The target is ATP synthase subunit delta from Mycoplasmatota, possibly a single domain of it.

Target sequence: MYVKANPVGYAIAFYDLIKEVGDFKPIHTQVNKLKDVLVENNDLVAFLNTKSIPIKKKFEIIDEIFDDLDRRLINLVKVVTERNNALLLKHILIHYLRLSNNELNIKFARIVTAEKLQKTELQKIKKKLETLYKEKFELKNEVDEDLISGYQIHLGSEIIERNINNDLEKIKHEIIKEREGINAK

Starting antibody Fv, with heavy (H:) and light (L:) chains each numbered sequentially: VH: QVQLVQSGSEVKKPGASVKVSCKASGYTSTLVVFSWVRQAPGQGLEWMGWIKVVMGKTKYGNNLQGRVTVTTDTSTATAYMEVRSLTSDDTAVYYCARDELGFGGHGMEVWGQGTLVTVSS VL: DVVMTQSPLSLPVTLGQPASISCRSSQSLLSSNGDNGLNWFQQRPGQSPRRLIYKASNRASGVPDRFSGSGSGTTFTLKISRVEAEDVGIYYCMQNLRPPITFGQGTKVEIK

Backbone model:
């Protein structure tokens, strides 16, 4: 009886291994690169998934193609392949990237305004969000001329779903308050 | 099964560049390496470099002083080799060769017919 | 770089007789998996090279059984058991274990 492999389990194990050293940024880049190679080269995945090919030959090809990648990542590919789970490699890498994004604390936010924000205004909002949540943010300003006044801040990541609506309203009120103070003077 | 057909001979002046093509037909795969080898008149074989198709990784011979670039176009199953800043010492027949990846690969299983490049002033 | 040294560089042969070509490498060509990264090529007059032997001793597809390769590590031999007229040409050894890929100088085989 075989146990069906879970891509999440592989991803967590690899994440824990990288966490021991804490070199998430360079590994994140390499994992993205590996994911793209697997997506673009279906015959590579088919080769790794073929049970009649000796494992020694699969390891030789893995070593040759990915000789510039971190050894821990190469070993992940080898372990997954040896257990006949090569079809899961893309899913494993995608899940690892989600874990790594959280560790790197990069969140995405859309800022919808009636008029295009100046770069300095965007930077102020970014800094306030980073201070409030103690995380890094990347912001995108979108213009919606149908807005009567103020700002809409949309956190379009999985983390937004926690308690973010209350925090968004606090940030929104801080921005409106700043503009009202300027106008009152 | 695989056949390699190279572009025709070329005559170039010193300082120019040449780009030789090598089209693979028959069975095609991205788990392959293309190598380029040249042979000056009356001389032996000199490896110029390779390209591994999957990730586009290249390696070059030490004697080429950064003047060689190899590329592939997977949509047409074609490998290319360009030599820049030609001198008369670059007069040679240029061969492409192909093999599968893995140990024992890069063994140049299949060869093109060769492309004569003559560099003269 | 791995230097490949062939001997002899010129080999006059008699039809029907055996012939032997040596190749020596400056470094071991034995990989960790037990295979040697040594190949033999034949280049007939006016033609592209053709692979005869790979991994030191395996005949390539379509190569007559009169050709055989042997050796390991740093010393290798190509043998032709009975030379035929079409065997005239230049023979090269080549290592593909360590880039840059390198060839021997070539051995010119001619009929006496």
């Amino acid at each position: 009886m075989y146990v069906k492999a879970n891509p999440v389990g592989y991803a967590i194990a690899f994440y824990d291994l990288i966490k021991e050293v804490g070199d998430f940024k360079p590994i994140h880049t390499q994992v993205n690169k590996l994911k793209d190679v697997l997506v673009e080269n279906n015959d590579l995945v088919a080769f790794l998934n073929t049970k009649s090919i000796p494992i020694k030959k699969k390891f030789e090809i893995i070593d040759e193609i990915f000789d510039d990648l971190d050894r821990r990542l190469i070993n992940l590919v080898k372990v997954v392949t040896e257990r006949n789970n090569a079809l899961l490699l893309k899913h494993i890498l995608i899940h690892y990237l989600r874990l790594s994004n959280n560790e790197l604390n990069i969140k995405f936010a859309r800022i919808v305004t009636a008029e295009k924000l100046q770069k300095t205004e965007l930077q102020k909002i970014k800094k306030k969000l980073e201070t409030l949540y103690k995380e890094k943010f990347e912001l995108k300003n979108e213009v919606d001329e149908d807005l009567i006044s103020g700002y809409q801040i949309h956190l379009g990541s999985e983390i937004i779903e926690r308690n973010i609506n209350n925090d968004l309203e606090k940030i929104k009120h801080e921005i409106i308050k700043e503009r009202e103070g300027i106008n009152a003077k | 099964q695989v056949q390699l057909v190279q572009s025709g001979s070329e005559v170039k002046k010193p300082g120019a560049s040449v780009k030789v093509s090598c089209k693979a037909s028959g069975y095609t795969s991205t788990l392959v390496v293309f190598s380029w080898v040249r042979q000056a008149p009356g001389q032996g074989l000199e490896w110029m470099g390779w390209i591994k198709v999957v990730m586009g990784k290249t390696k070059y011979g030490n004697n080429l002083q950064g003047r060689v670039t190899v590329t592939t176009d997977t949509s047409t199953a074609t490998a290319y080799m360009e030599v820049r800043s030609l001198t008369s010492d670059d007069t040679a027949v240029y061969y492409c060769a192909r093999d599968e990846l893995g140990f024992g690969g890069h063994g140049m299983e299949v060869w093109g017919q060769g492309t004569l490049v003559t560099v003269s002033s | 770089d791995v230097v490949m040294t062939q001997s002899p560089l010129s080999l006059p042969v008699t039809l029907g007789q055996p012939a032997s070509i040596s190749c020596r490498s400056s470094q071991s060509l034995l990989s960790s998996n037990g295979d040697n990264g040594l190949n033999w090529f034949q280049q007939r007059p006016g033609q592209s090279p053709r692979r005869l032997i790979y991994k030191a001793s395996n005949r390539a597809s379509g190569v007559p059984d009169r050709f055989s390769g042997s050796g390991s590590g740093t010393t290798f031999t190509l043998k032709i058991s009975r030379v035929e007229a079409e065997d005239v040409g230049i023979y090269y050894c080549m290592q593909n274990l360590r880039p840059p890929i390198t060839f021997g100088q070539g051995t010119k085989v001619e009929i006496k």

All structures and binding changes here are computed rather than measured, and reflect how a structure prediction model rates each variant's interface.

The first design changes H:Thr30 to Asn in CDR-H1 and H:Gly102 to Leu in CDR-H3. The threonine hydrogen-bonds to the target's Asp43, and the glycine backbone to Glu64 (residues without a prefix are always the target's). The pair is predicted to stabilize the complex, and this design becomes the reference, the best so far, on which further substitutions are made. H:Asn30 only grazes Asn41, while H:Leu102 takes over from H:Leu31 against Phe47, and H:Lys52 gains a hydrogen bond to the Glu64 backbone. Covering an aromatic ring with leucine plausibly repays the lost hydrogen bonds, although neither substitution is tested alone.

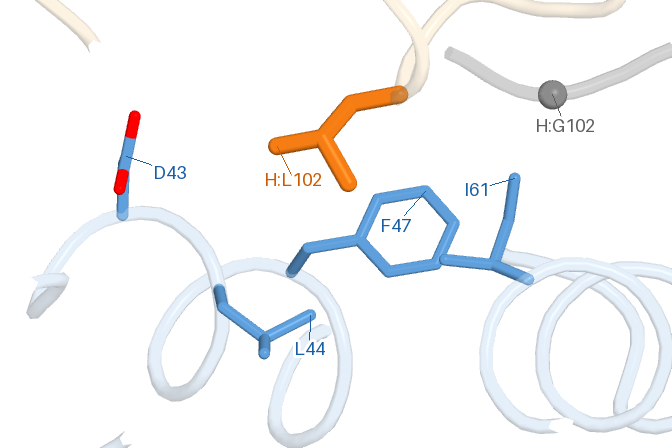
H:Gly102 to Leu beside Asp43, Leu44, Phe47 and Ile61, with the old binder laid onto the new pose; old side chains are gray, new ones orange and target residues blue. Each close-up shows one of several predicted models, with close polar atoms joined by dashes; some don't hold up in repeat predictions, and the text doesn't count them.

The second design takes H:Asn30 to Ile and H:Gly104 to Lys. The asparagine lies at the edge of Asn41, and the CDR-H3 glycine has no consistent contact. The predicted effect is strongly negative. The model cannot place the binder reliably, so there are no contacts to explain the loss. The loop may need glycine's flexibility, or isoleucine may suit its polar surroundings poorly.

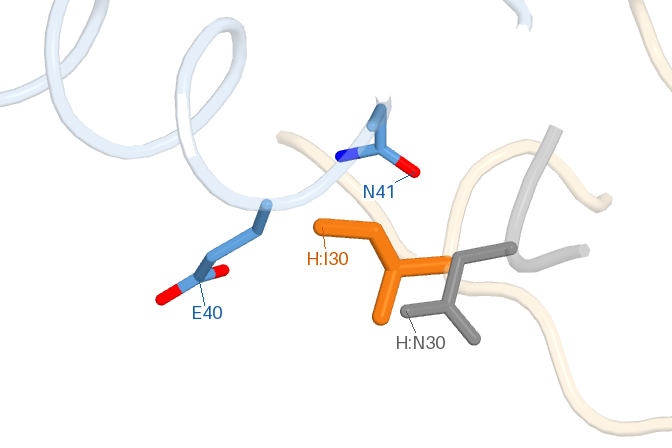
H:Asn30 to Ile, shown with Glu40 and Asn41.

Next come H:Val54 to Ala in CDR-H2 and H:Leu101 to Ile in CDR-H3, where the old side chains rest against Val37 and Glu64, respectively. The design comes out about level with the reference, which is kept. Alanine scarcely reaches Val37, while isoleucine touches Ile65 as well as Glu64. Small losses and gains in nonpolar contact may cancel.

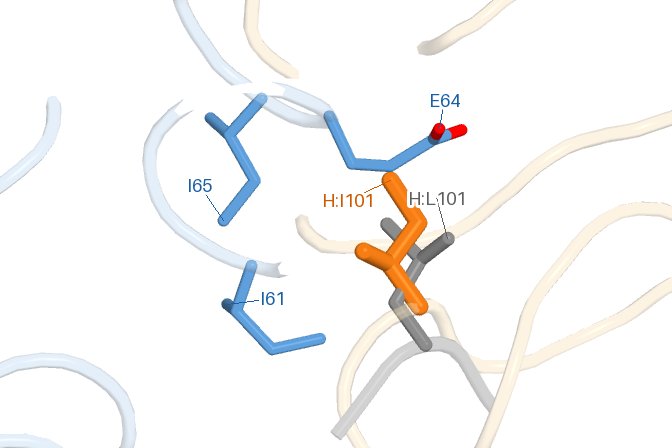
H:Leu101 to Ile, shown with Ile61, Glu64 and Ile65.

The fourth design alters two neighbors, H:Leu101 to Val and H:Leu102 to Tyr, whose leucines lie against Glu64 and Phe47. It is disfavored by the calculation. Both new residues keep those partners and add Ile61, and the tyrosine backbone hydrogen-bonds to Lys57, but L:Asn33 loses touch with Glu60. The contacts do not readily explain the decline; the larger ring may sit less comfortably than leucine.

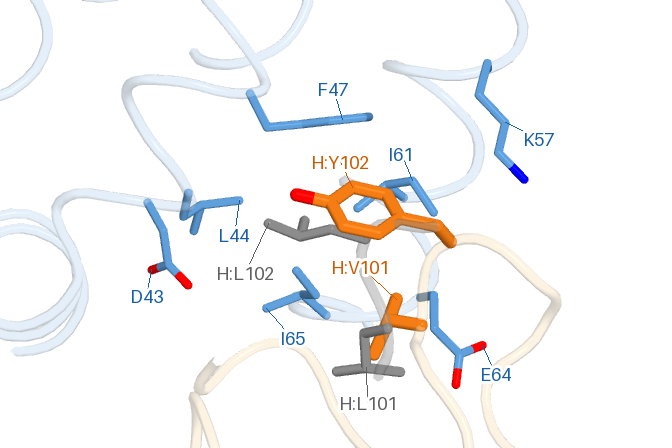
H:Leu101 to Val and H:Leu102 to Tyr among Phe47, Lys57, Ile61 and Glu64.

In the fifth design, H:Leu31 to Thr accompanies H:Leu102 to Met. The first leucine spans Asn41, Asp43 and Leu44, and the second covers Phe47. This variant scores far below the reference. Threonine touches Asn41 and Ile65, and methionine spreads over Asp43, Leu44 and Phe47. Elsewhere, the hydrogen bond from H:Ser29 to Asp43 disappears, as do the contacts of H:Met55 with Ile65 and H:Lys57 with Asp68. A hydroxyl beside nonpolar Ile65 could be costly, as could ordering a flexible methionine.

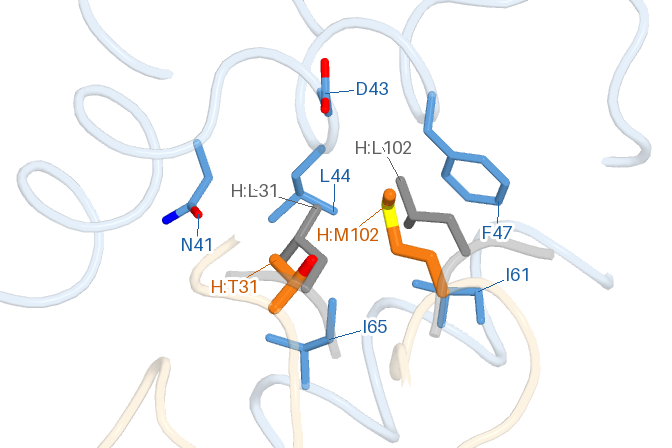
H:Leu31 to Thr and H:Leu102 to Met near Asn41, Asp43, Leu44, Phe47 and Ile65.

The sixth design pairs H:Leu31 to Tyr with H:Leu101 to Ile, replacing the leucine at Asn41, Asp43 and Leu44 and the one at Glu64. It is predicted to destabilize the complex severely. Tyrosine keeps the old contacts and adds hydrogen bonds to Asp43 and the Leu44 backbone, but H:Leu102 leaves Phe47 and H:Ser29 loses its bond to Asp43. Since H:Ile101 is tolerated in the third design, the ring is the likelier cause, apparently making its own contacts at the expense of its neighbors'.

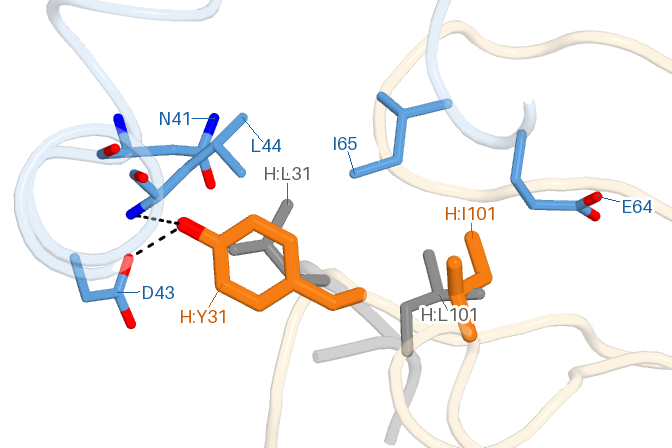
H:Leu31 to Tyr and H:Leu101 to Ile, shown with Asn41, Asp43, Leu44, Glu64 and Ile65.

Two CDR-H2 substitutions follow, H:Val54 to Ala and H:Lys57 to Ser. The valine touches Val37, and the lysine forms salt bridges with Asp67 and Asp68 in a target loop. The predicted effect is negligible, and the reference stands. Alanine stays against Val37 and gains a backbone hydrogen bond to Lys33. Serine merely brushes the aspartates, but H:Lys52 now pairs with Asp67. That replacement may cover the loss, and salt bridges exposed to water often contribute little.

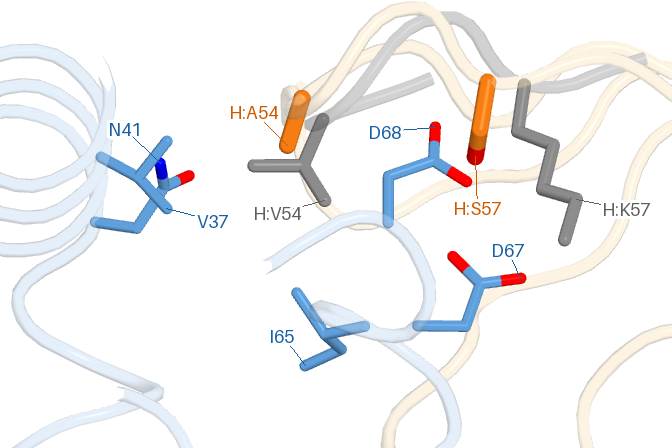
H:Val54 to Ala and H:Lys57 to Ser, shown with Val37, Asp67 and Asp68.

The eighth design combines H:Leu31 to Val with H:Phe103 to Gly. The leucine contacts Asn41, Asp43 and Leu44, whereas the CDR-H3 phenylalanine has no regular partner on the target. The pair comes out ahead in the prediction, and both substitutions pass into the new reference. Valine touches only Asn41 and glycine makes no lasting contact, yet H:Leu102 gains Leu44, H:Val54 gains Ile65 and H:Met55 gains Leu69. Removing bulk may let these nonpolar neighbors settle closer, through the shorter side chain, a freer loop or both.

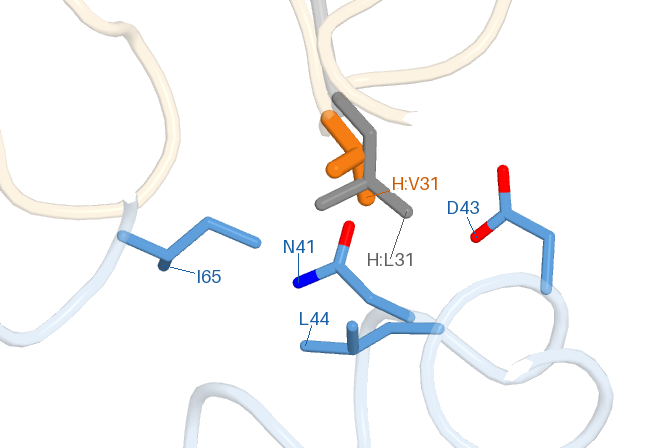
H:Leu31 to Val beside Asn41, Asp43, Leu44 and Ile65.

The ninth design returns H:Val31 to Leu and changes H:Val54 to Ala. The first valine sits against Asn41, the second against Val37 and Ile65. The result falls behind in the prediction. Leucine reaches Asn41, Leu44 and Ile65, and alanine keeps Val37 and bonds to Lys33 through its backbone. Meanwhile H:Ser29 loses Asp43, and both H:Ala54 and H:Met55 are out of contact with Ile65. Given the earlier tolerance of alanine, crowding by leucine is a reasonable inference, though alanine may cost more in this background.

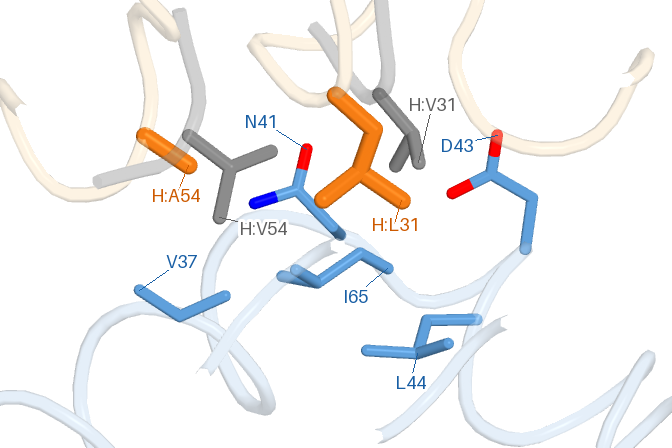
H:Val31 to Leu and H:Val54 to Ala near Val37, Asn41, Leu44 and Ile65.

Design ten carries H:Ser29 to Thr in CDR-H1 and H:His106 to Phe in CDR-H3. Both old residues make hydrogen bonds, to Asp43 and Glu64 respectively. It scores about the same as the reference and is not retained. Threonine preserves the hydroxyl and its bond, while phenylalanine leans on Glu64 without bonding, and L:Asp35 comes near the like-charged Glu60. The histidine's bond appears dispensable, perhaps because H:Lys52 also engages Glu64.

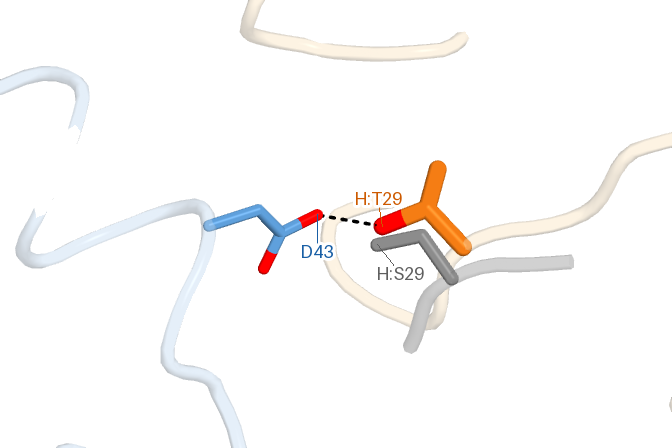
H:Ser29 to Thr beside Asp43.

H:Ser29 to Thr appears again, now with L:Gly37 to Tyr in CDR-L1. The serine bonds to Asp43, and the glycine makes no steady contact. The calculation has no real preference, so the reference is unchanged. Threonine again holds Asp43, and tyrosine finds no consistent partner, suggesting that this light-chain position lies outside the binding surface.

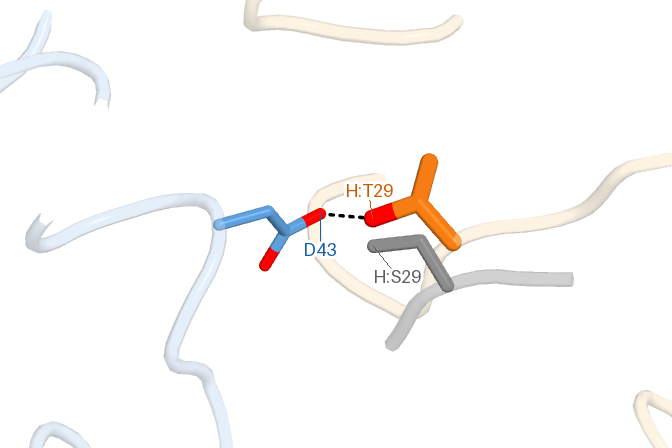
H:Ser29 to Thr with the target's Asp43.

The twelfth design joins H:Gly56 to Glu, at a CDR-H2 position without a settled contact, and H:His106 to Phe, at the hydrogen bond to Glu64. Predicted stability is essentially unchanged, and neither substitution is kept. Glutamate only skims Lys33, forming no salt bridge, and phenylalanine makes slight contact with Glu64. Placing an opposite charge nearby seems insufficient without close pairing.

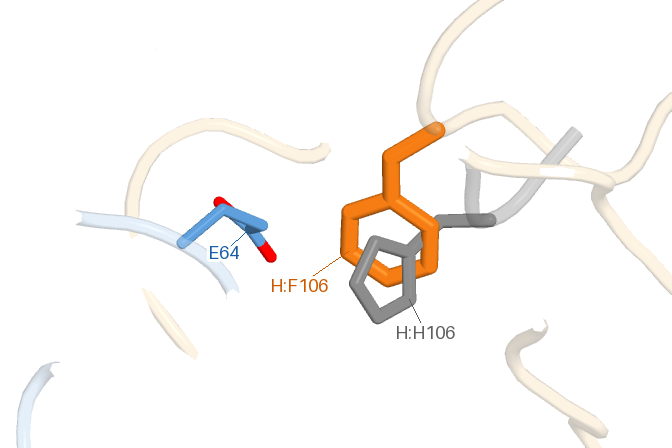
H:His106 to Phe beside Glu64.

Design thirteen makes the substitutions H:Ser29 to His and H:Leu101 to Ile, at the bond to Asp43 and the contact with Glu64. The predicted effect is negative. Isoleucine adds Ile65, as it has before, but histidine hardly meets Asp43. The missing hydrogen bond is the more likely cause, since threonine keeps it and is tolerated.

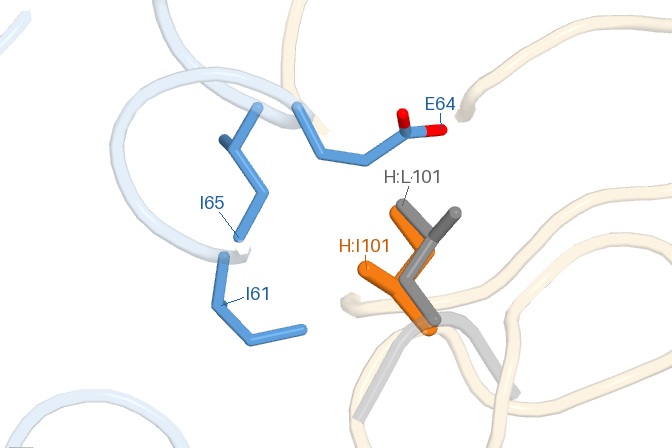
H:Leu101 to Ile next to Ile61, Glu64 and Ile65.

In design fourteen, H:Ser29 to Asn is coupled with H:Asn30 to Arg. The serine is bonded to Asp43, and the asparagine is in faint contact with Asn41. This combination scores below the reference. H:Asn29 makes no hydrogen bond to Asp43, and arginine remains marginal at Asn41, with no salt bridge. Although arginine may share the blame, the pattern suggests that Asp43 is best met by a short hydroxyl side chain.

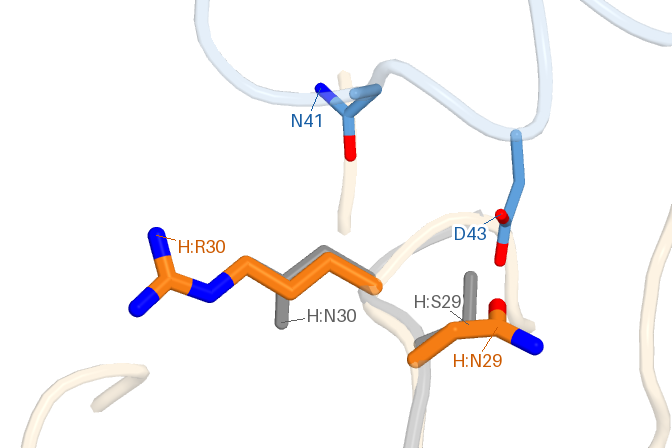
H:Ser29 to Asn and H:Asn30 to Arg, shown with Asn41 and Asp43.

The fifteenth design changes H:Val31 to Phe and H:Leu102 to Val. The valine touches Asn41, and the leucine covers Asp43, Leu44 and Phe47. The calculation strongly disfavors it. Phenylalanine takes over Asp43 and Leu44, while H:Val102 touches Lys57 instead of Phe47. H:Ser29 loses its hydrogen bond, and H:Met55 trades Leu69 for Val37. As with tyrosine, a ring at H:31 may displace its neighbors, and valine may also be too short to do the leucine's job.

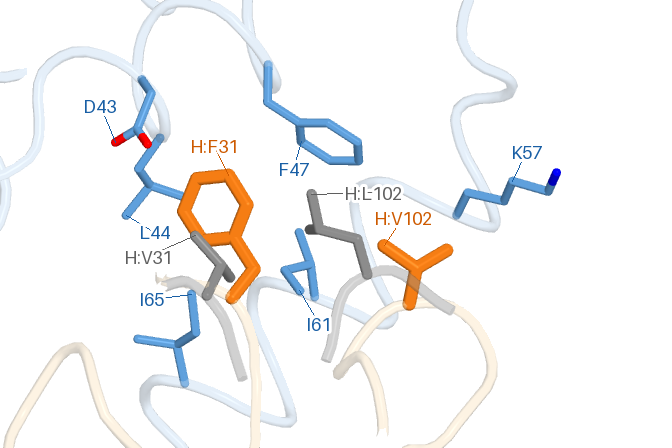
H:Val31 to Phe and H:Leu102 to Val near Asp43, Leu44, Phe47 and Lys57, with the old binder laid onto the new pose.

Design sixteen introduces H:Val54 to Leu and H:Lys57 to Asn, where valine contacts Val37 and Ile65 and lysine forms a salt bridge with Asp67. These substitutions are predicted to destabilize the complex. Leucine keeps Val37 but exchanges Ile65 for Asn41, while H:Val31 makes the opposite exchange. Asparagine hydrogen-bonds to Asp67. Because serine is tolerated at H:57 in an earlier pair, an oversized leucine is the more plausible explanation.

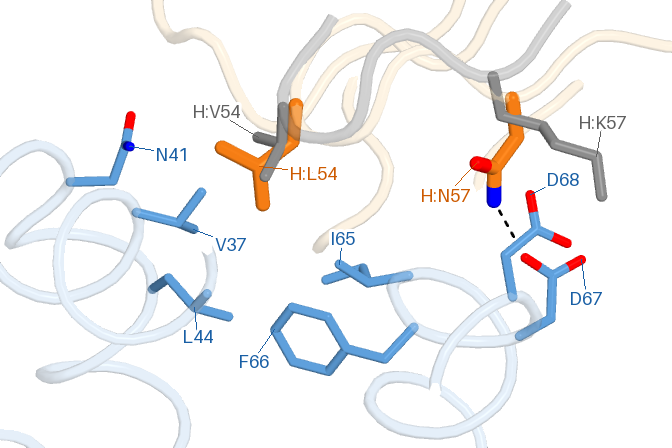
H:Val54 to Leu and H:Lys57 to Asn, shown with Val37, Asn41, Ile65 and Asp67.

The seventeenth design pairs H:Val54 to Asp with L:Asn33 to Arg. The valine lies against Val37 and Ile65, and the CDR-L1 asparagine lightly touches Lys56 and Glu60. It comes out far behind in the prediction, and no dependable binding arrangement emerges. A carboxylate between two nonpolar side chains would give up water without gaining a partner, which makes aspartate a likely cause, though arginine cannot be cleared.

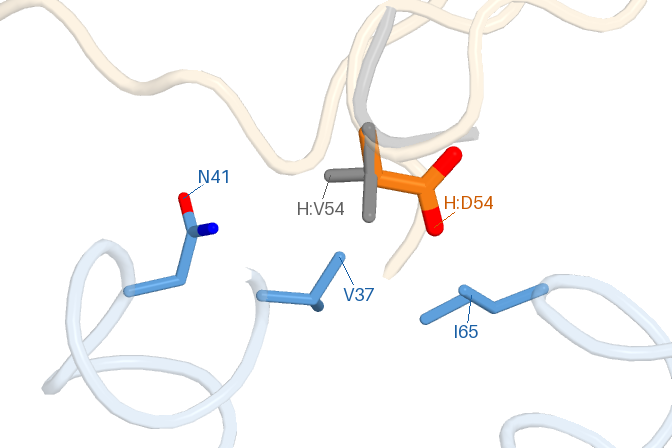
H:Val54 to Asp near Val37, Asn41 and Ile65, with the variant laid onto the reference pose.

The best design overall is the eighth, which carries H:Thr30 to Asn, H:Leu31 to Val, H:Gly102 to Leu and H:Phe103 to Gly. It scores far above the starting antibody, and its interface is predicted with confidence.

Final sequence: VH: QVQLVQSGSEVKKPGASVKVSCKASGYTSNVVVFSWVRQAPGQGLEWMGWIKVVMGKTKYGNNLQGRVTVTTDTSTATAYMEVRSLTSDDTAVYYCARDELLGGGHGMEVWGQGTLVTVSS VL: DVVMTQSPLSLPVTLGQPASISCRSSQSLLSSNGDNGLNWFQQRPGQSPRRLIYKASNRASGVPDRFSGSGSGTTFTLKISRVEAEDVGIYYCMQNLRPPITFGQGTKVEIK

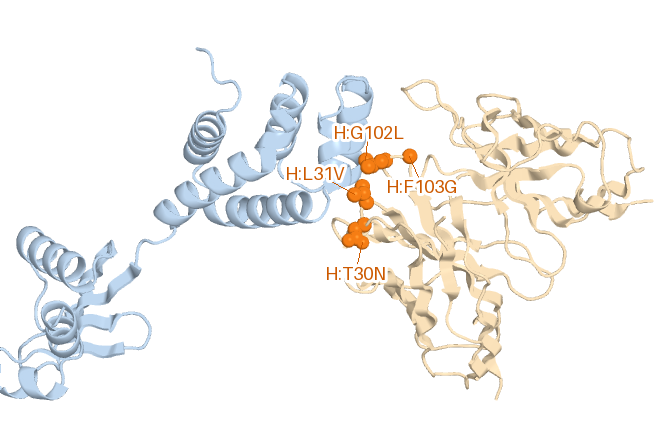
The whole final complex, with the target pale blue, the binder pale orange and side chains that differ from the start as orange spheres.

Against this target, the predictions favor a heavy-chain interface built from aliphatic side chains of well-matched size. Leucine at H:102 covers Leu44 and Phe47, and small, nonpolar valine at H:31 appears to leave it room. Valine at H:54 meets Val37 and Ile65, with alanine sometimes tolerated, while methionine at H:55 extends across Lys33, Ile65, Phe66 and Leu69. Leucine at H:101 rests on Glu64, and glycine at H:103 accompanies the best result without a steady contact of its own.

Among polar contacts, the predictions favor serine or threonine at H:29, bonded to Asp43. H:Lys52 pairs with Glu64 but, like H:Met55, is never varied, whereas the bonds made by H:Lys57 and H:His106 appear replaceable. The choices to avoid, all inferred from paired substitutions, are aromatic rings or threonine at H:31, a larger or charged residue at H:54, loss of the hydroxyl at H:29, and replacement of the leucine at H:102. Extra contacts are a poor guide when they displace those of neighboring residues.